Side-chain edits in a minibinder for a Tissierella carrier domain

Target, a carrier domain-containing protein from Tissierella (possibly one domain of it): MHSKKNIEKKVIEIVEKICSREVEQINTNIFMNPFYMSSRELAYIFIELEKEYNIDLNELVEEYKNHTVANLIDAVVKVTSLAEVV

Starting binder, 63 residues: MTPLEKRQEELLDILAKLWDRLGKGTAKGIGLSDPDYAATYKTFLDVLRVFFKVFAAWEKEQQ

Modelled complex:
Amino acid sequence: MHSKKNIEKKVIEIVEKICSREVEQINTNIFMNPFYMSSRELAYIFIELEKEYNIDLNELVEEYKNHTVANLIDAVVKVTSLAEVV
Amino acid sequence: MTPLEKRQEELLDILAKLWDRLGKGTAKGIGLSDPDYAATYKTFLDVLRVFFKVFAAWEKEQQ
């Protein structure tokens, strides 16, 4: 079972690794300064999250509703909790 | 470049175009409540799912 704190830490680590820049504020919009995340970076982030948590990307996408690292963290938390119930 | 690597790059180019459209909408304050933005986002996710399948197939060839 993954805690929210552990998931938050791992998601930030994955984002920083793939984007090669620090996540200073998790509520900043990823389309905008300073992040300017590309679709390629996003695609590889999703791949890494699927591998790390063995989660269904369709479910993850359903929970990802705004473009922030914070929402990505919350989406991973929710999807991993649902997978553990099943 | 292998066929699967070429396919991956083609899909990433499509994703980049859709992403740019989403980013322009977001900069204007447009979001998922707008039907055109929502349709673009759905298309982006559909193409992303295809990319994941191609990526998985490419990974299998590397084994």
């Amino acid at each position: 079972m993954h805690s929210k704190k552990n998931i938050e830490k791992k998601v930030i680590e994955i984002v920083e690794k793939i984007c090669s820049r620090e996540v200073e504020q998790i509520n900043t919009n990823i389309f905008m300064n300073p992040f300017y995340m590309s679709s390629r970076e996003l695609a590889y982030i999703f791949i890494e999250l699927e591998k790390e948590y063995n989660i269904d990307l369709n479910e993850l996408v359903e929970e990802y509703k705004n473009h922030t690292v914070a929402n990505l963290i919350d989406a991973v938390v929710k999807v991993t909790s649902l997978a553990e119930v099943v | 470049m292998t066929p699967l690597e070429k396919r991956q790059e083609e899909l990433l180019d499509i994703l980049a175009k859709l992403w740019d459209r989403l980013g322009k909408g977001t900069a204007k304050g447009i979001g998922l409540s707008d039907p055109d933005y929502a349709a673009t986002y759905k298309t982006f996710l559909d193409v992303l799912r295809v990319f994941f399948k191609v990526f998985a197939a490419w990974e299998k060839e590397q084994q």

The target's site has a helical part, including S39, R40, L42, A43, Y44, F46, I47, K51, L57, V61 and E62, flanked by loop residues such as N29 to M32, M37, S38, K65 and H67. The binder meets it with two helices joined by a loop. All structures and outcomes here are computed, not measured. Every edit is in the binder, and the starting design is the first running best.

1. Loop residue L32 grazes target K65. On helix 2, F44 packs against target S39 and L42, and R49 brushes target N58 and V61. What is the net effect of L32M, F44N and R49E on binding? A large predicted loss. The mutant has no reliable pose, so its contacts are unknown. Replacing a packed ring with a small polar amide is a plausible cause, though the charge reversal at 49 could also matter.

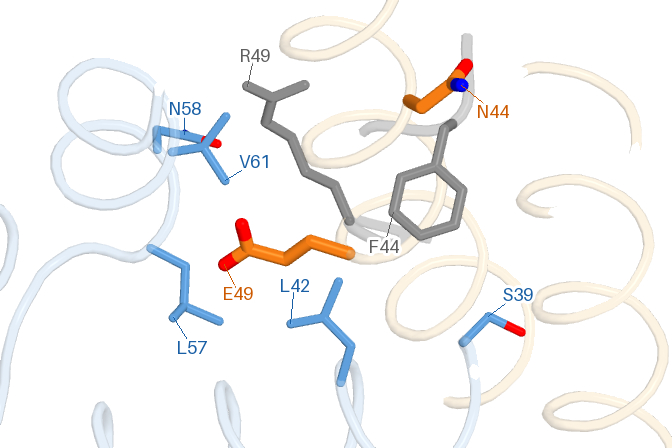
F44N and R49E, laid onto the earlier pose near target S39, L42, N58 and V61, with old side chains gray, new ones orange and target residues blue. These views use one predicted model apiece and draw its polar contacts as dashes; some don't hold up in repeat predictions, and the text doesn't count them.

2. F44 again starts against target S39 and L42, and R49 at the edge of target N58 and V61. Would a mutant with F44N and R49K lose grip? Yes, its predicted grip loosens greatly, and no dependable pose emerges. Lysine preserves the charge at 49, so suspicion falls on F44N, the edit common to both mutants.

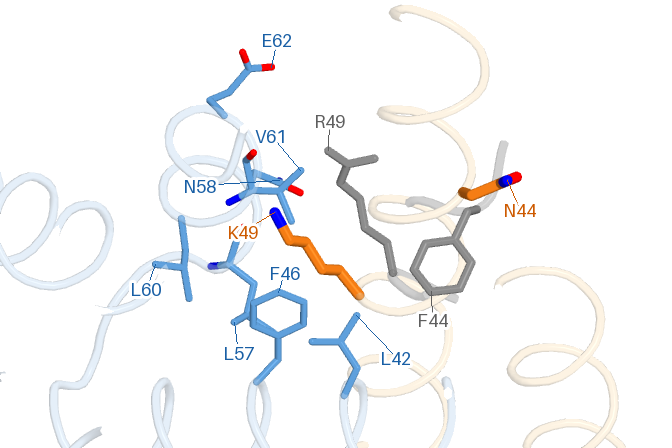
F44N and R49K, laid onto the earlier pose near target L42, F46, N58, V61 and E62.

3. L12, on helix 1, rests on target R40, while F55, on helix 2, lies against target Y44 and I47. How does a mutant with L12F and F55Y compare with the running best? It is predicted to outperform it, and both edits carry forward. F12 keeps R40 and also reaches target A43 and Y44, whereas Y55 retains only I47. The broad ring at 12 may cover surface that leucine leaves open, although the edits are not separated here.

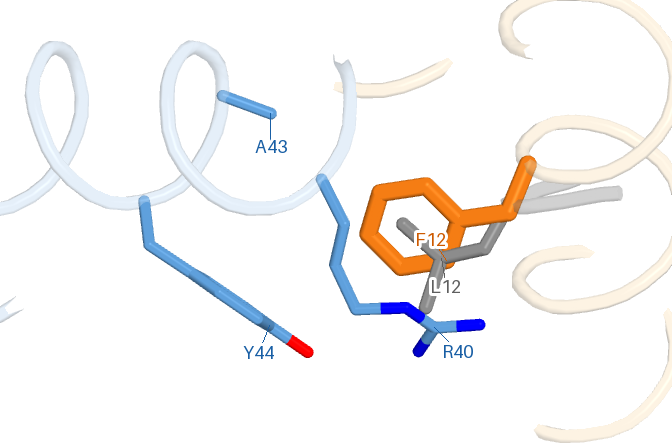
L12F beside target R40, A43 and Y44.

4. L22, on helix 1, touches target F31, and F52, on helix 2, sits among target F46, I47 and L57. What do L22V and F52Y do to binding? They bring a large predicted loss. V22 still touches F31, and Y52 keeps its neighbours and adds target V61, so the contacts alone do not explain it. A hydroxyl may be costly in such greasy surroundings, or valine may suit the helix less well.

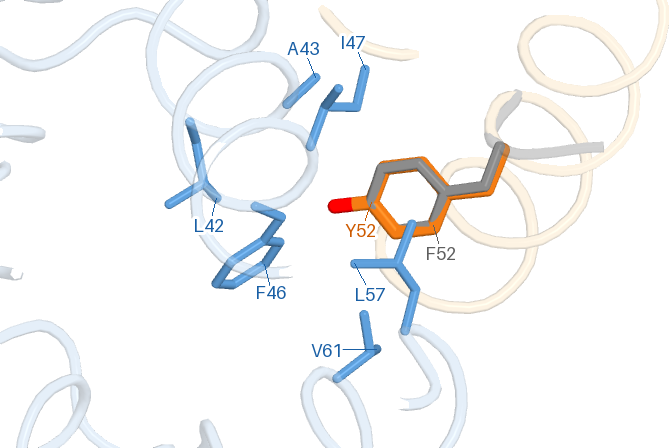
F52Y among target F46, I47, L57 and V61.

5. On helix 1, E9 forms a salt bridge with target R40 and A27 grazes target M32, while Y55 rests on target I47. Would E9Q, A27F and Y55M loosen the grip? Yes, sharply, in the model. Q9 makes only a hydrogen bond to R40, F27 still just grazes M32, and M55 stays on I47. Binder F12 also loses target A43, and binder F51 loses I47. The missing charge pair and poorer packing could both contribute.

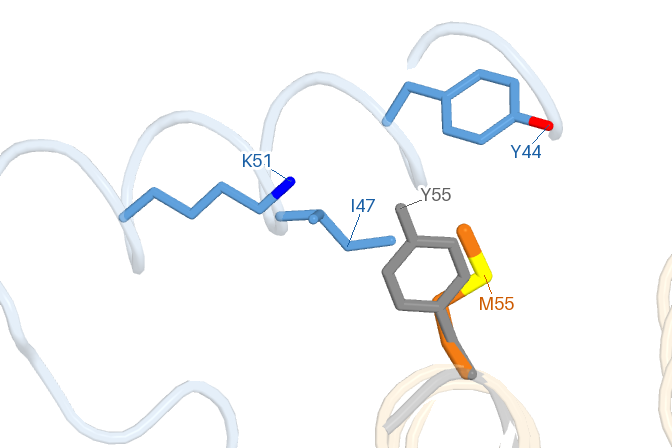
Y55M near target Y44, I47 and K51.

6. A16, on helix 1, lightly touches target S39. On helix 2, R49 and E59 form salt bridges with target E62 and K51, respectively. How does a mutant with A16L, R49I and E59Y fare? It is expected to fall far below the running best, and it has no credible pose. The edits remove the charges behind both bridges and add bulk near S39, and any of them might be responsible.

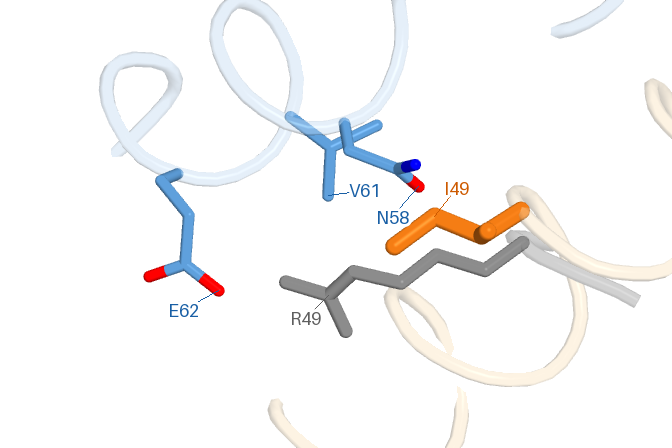
R49I, laid onto the earlier pose near target N58, V61 and E62.

7. A27 skims target M32. Y41, on helix 2, packs against target H67 and hydrogen-bonds to the backbone of target Y64. What is the net effect of A27P and Y41F? A predicted gain, and this mutant becomes the running best. P27 still only skims M32. F41 gives up the hydrogen bond but packs against target Y64, K65 and H67, while binder R49 gains target V61 and binder F51 loses target I47. The hydroxyl appears dispensable, perhaps because the ring can settle differently without it.

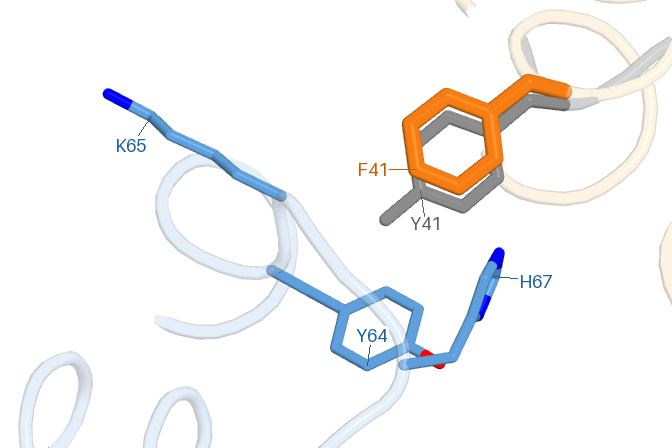
Y41F beside target Y64, K65 and H67.

8. T26, on helix 1, touches target F31, and P27 brushes target M32. L45, on helix 2, packs against target V61 and Y64. Would T26S, P27A and L45D cost grip? No, the predicted grip tightens, and all three edits are kept. S26 holds F31 and adds a hydrogen bond to target N29, A27 brushes M32, and D45 keeps only V61. Binder L48 gains V61, though binder Y37 loses its hydrogen bond to target H67 and binder F41 loses Y64. The new bond to N29 may help, as may an acid near target K65, but no edit can be credited alone.

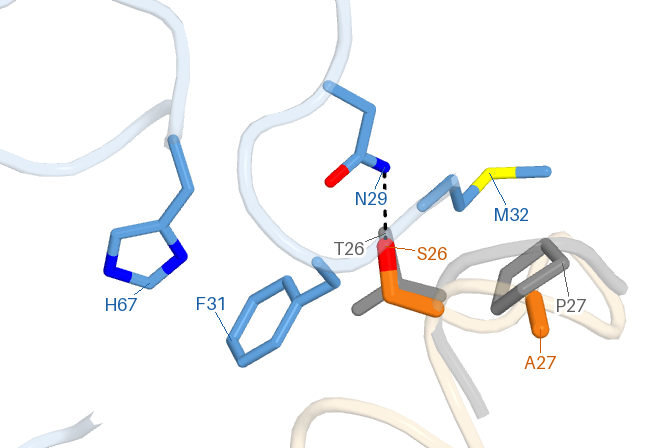
T26S and P27A near target N29, F31 and M32.

9. W19, on helix 1, packs against target I30, F31, S38, S39, L42 and H67 and hydrogen-bonds to the backbone of target M37. D45 touches target V61. How do W19S and D45E compare with the running best? They are predicted to do far worse. S19 reaches only F31, and E45, still on V61, brings its charge close to the like charge of target E62. Binder L22 trades F31 for H67, binder S26 loses F31, and binder F44 loses S39. An emptied pocket probably hurts, and repulsion may add to it.

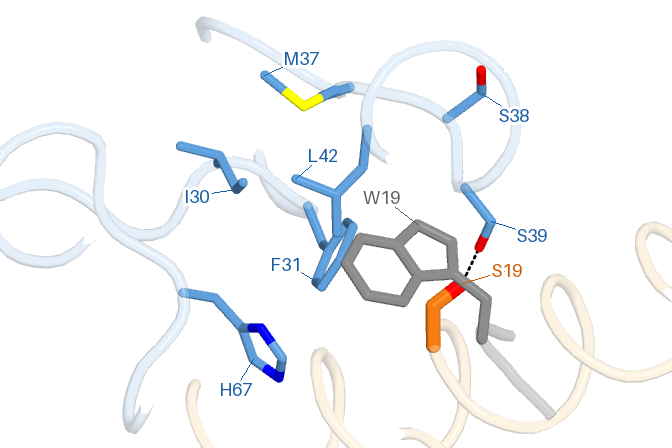
W19S amid target I30, F31, M37, S38, S39, L42 and H67.

10. F12 covers target R40, A43 and Y44, and F52 meets target A43, F46, I47, L57 and V61. What is the net effect of F12L and F52L? A predicted loss. L12 retains only R40, and L52 lets go of A43 and V61, although binder L48 picks up F46. Leucine keeps the hydrophobic character but seems too small at one or both positions.

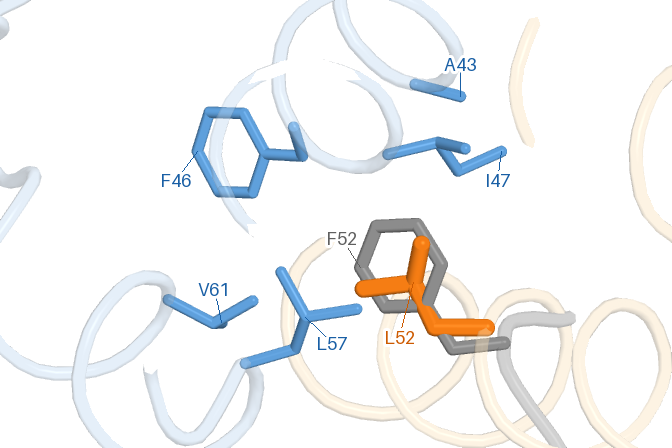
F52L among target A43, F46, I47, L57 and V61.

11. D36, on helix 2, has no steady contact with the target, and Y55 rests on target I47. Would D36S and Y55F weaken the grip? No, the predicted grip stays about the same, and the running best stands. S36 remains unengaged and F55 rests on I47. The hydroxyl at 55 seems to add little, which suggests that L12F supplied the gain in mutant 3.

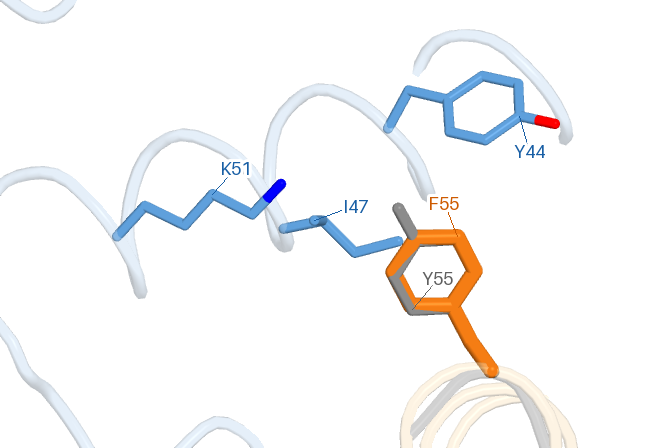
Y55F near target Y44, I47 and K51.

12. F41 packs against target K65 and H67, while its neighbour K42 makes no lasting target contact. How does a mutant with F41Q and K42E measure up? It is predicted to beat the running best and takes its place. Q41 hydrogen-bonds to H67, E42 stays out of contact, and binder R49 now lies near the like charge of K65. An amide may suit this polar loop, and the acid at 42 may offset nearby positive charge, but their shares are unknown.

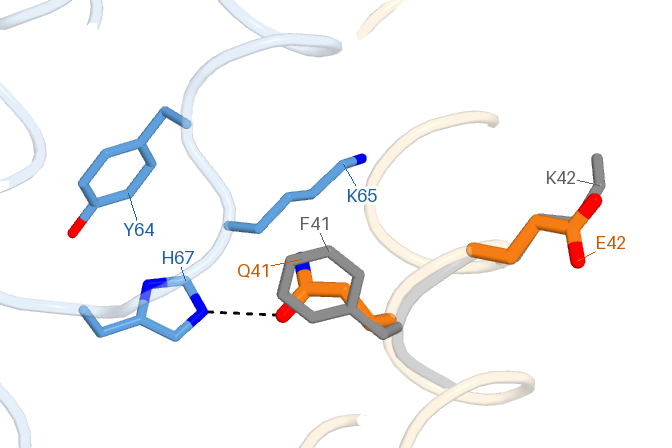
F41Q and K42E near target Y64, K65 and H67.

13. W19 spans target I30, F31, S38, S39, L42 and H67 and bonds to the target M37 backbone, and Y55 touches target I47. What do W19V and Y55F do to binding? They give a predicted loss. V19 reaches only F31 and S39, while F55 keeps I47. Binder S26 loses F31 and binder F44 loses S39, which binder F12 picks up. Since Y55F looked harmless in mutant 11, the likely cause is valine, which can neither fill the indole's space nor supply its hydrogen bond.

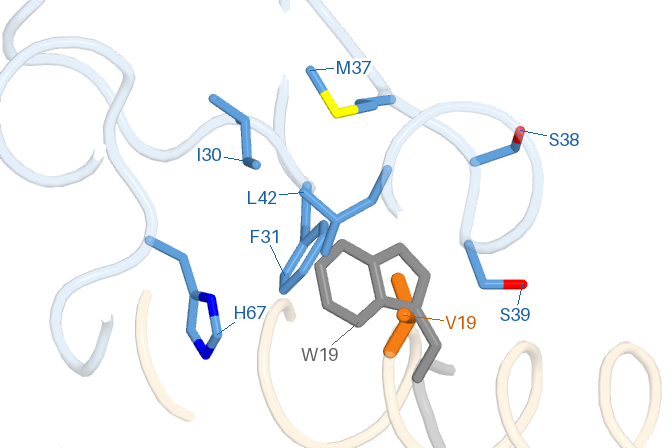
W19V amid target I30, F31, M37, S38, S39, L42 and H67.

14. W19 and F44 both pack against target S39 and L42, with W19 also engaging the target loops at I30, F31, M37, S38 and H67. Would W19L and F44H loosen the grip? Yes, the predicted loss is large, and no trustworthy pose remains. Shrinking one ring and making the other polar may undermine the patch they share, though neither edit is tested alone.

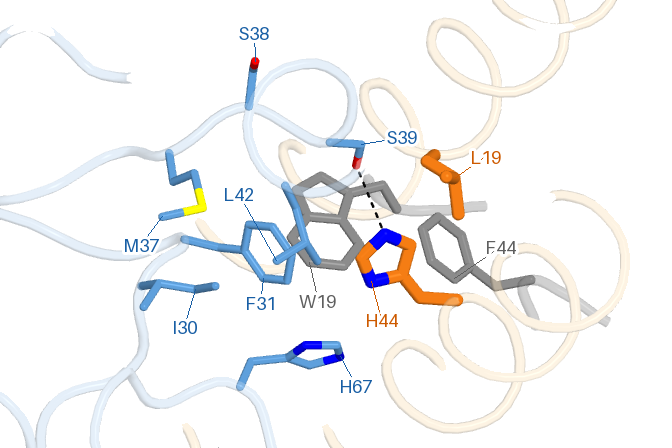
W19L and F44H, laid onto the earlier pose near target F31, M37, S39, L42 and H67.

15. A27 packs against target M32, and L48, on helix 2, against target A43 and V61. How does a mutant with A27D and L48W compare? It is expected to trail the running best by a wide margin. D27 only grazes M32. W48 adds target L42 and F46, but binder F44 loses L42 and binder R49 loses V61. The indole may crowd its neighbours, and a charge may be a poor partner for methionine.

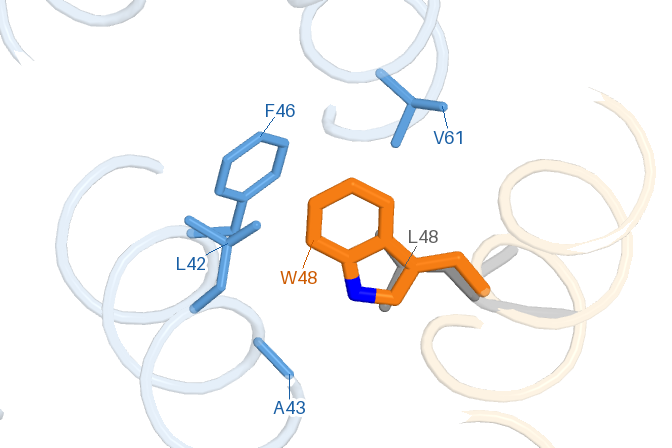
L48W among target L42, A43, F46 and V61.

16. F12 lies across target R40, A43 and Y44, and S26 hydrogen-bonds to target N29 while touching target F31. What is the net effect of F12L and S26Q? A predicted loss. Q26 preserves both interactions, but L12 keeps only R40. Binder A16 gains a backbone hydrogen bond to target S39, and binder L32 loses target K65. As in mutant 10, the lost ring at 12 is a likely contributor.

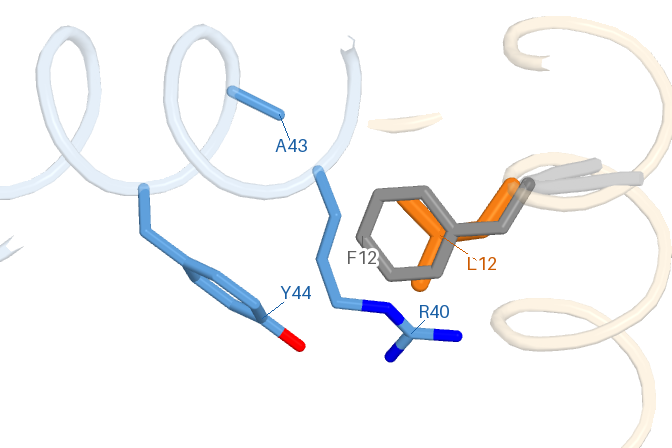
F12L beside target R40, A43 and Y44.

17. S26 engages target N29 and F31, and Y55 rests on target I47. Would S26E and Y55H cost grip? No, the predicted grip is about unchanged, and the running best stays. E26 keeps the hydrogen bond to N29 and the packing on F31, and H55 keeps I47. Both positions seem to allow some variety while those contacts survive.

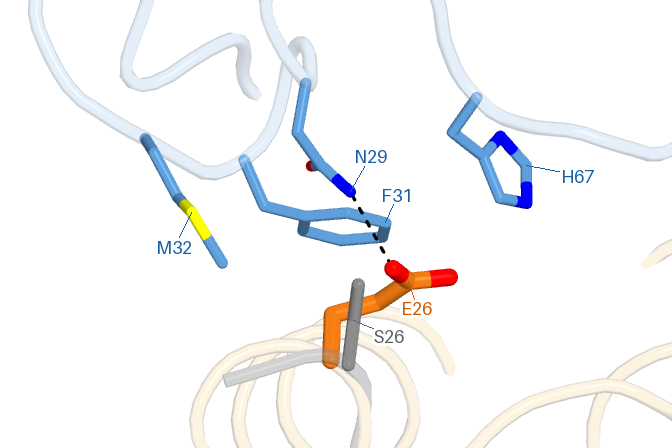
S26E near target N29, F31 and M32.

The best design overall is mutant 12, which differs from the start by L12F, T26S, Y41Q, K42E, L45D and F55Y. It is predicted to bind far better than the starting binder, with a confidently modelled interface.

Final binder: MTPLEKRQEELFDILAKLWDRLGKGSAKGIGLSDPDYAATQETFDDVLRVFFKVYAAWEKEQQ

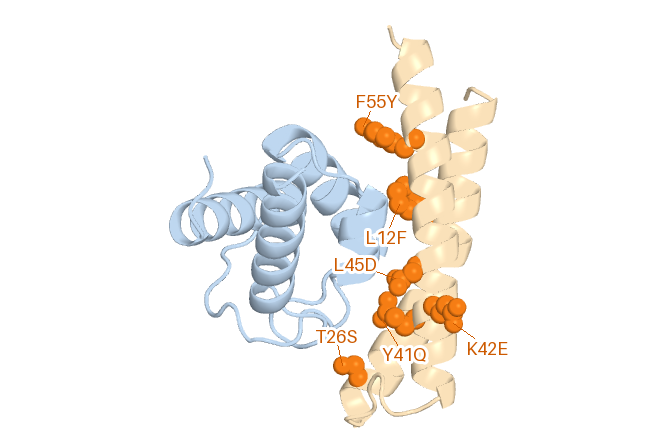
The final complex, with the target pale blue, the binder pale orange and side chains that differ from the start shown as orange spheres.

The predictions favor a core of large hydrophobic side chains on the binder. Tryptophan at 19 fills the space around target F31, S39 and L42 and bonds to the target M37 backbone. Phenylalanine suits 12, over target R40, A43 and Y44; 44, against target S39 and L42; and 52, among target F46, I47, L57 and V61. Leucine appears large enough at 48, and phenylalanine, tyrosine or histidine can serve at 55, on target I47.

Around that core, the favored design is polar. Binder S26 hydrogen-bonds to target N29, and binder Q41 to target H67. Binder E9, D45, R49 and E59 form salt bridges with target R40, K65, E62 and K51, respectively.

Because the edits came in groups, the warnings are inferences. The predictions argue against smaller side chains at 12, 19 and 52, polar ones at 44, a hydroxyl at 52 and extra bulk at 48. They also suggest caution about removing the salt bridges or extending an acid from 45 toward target E62.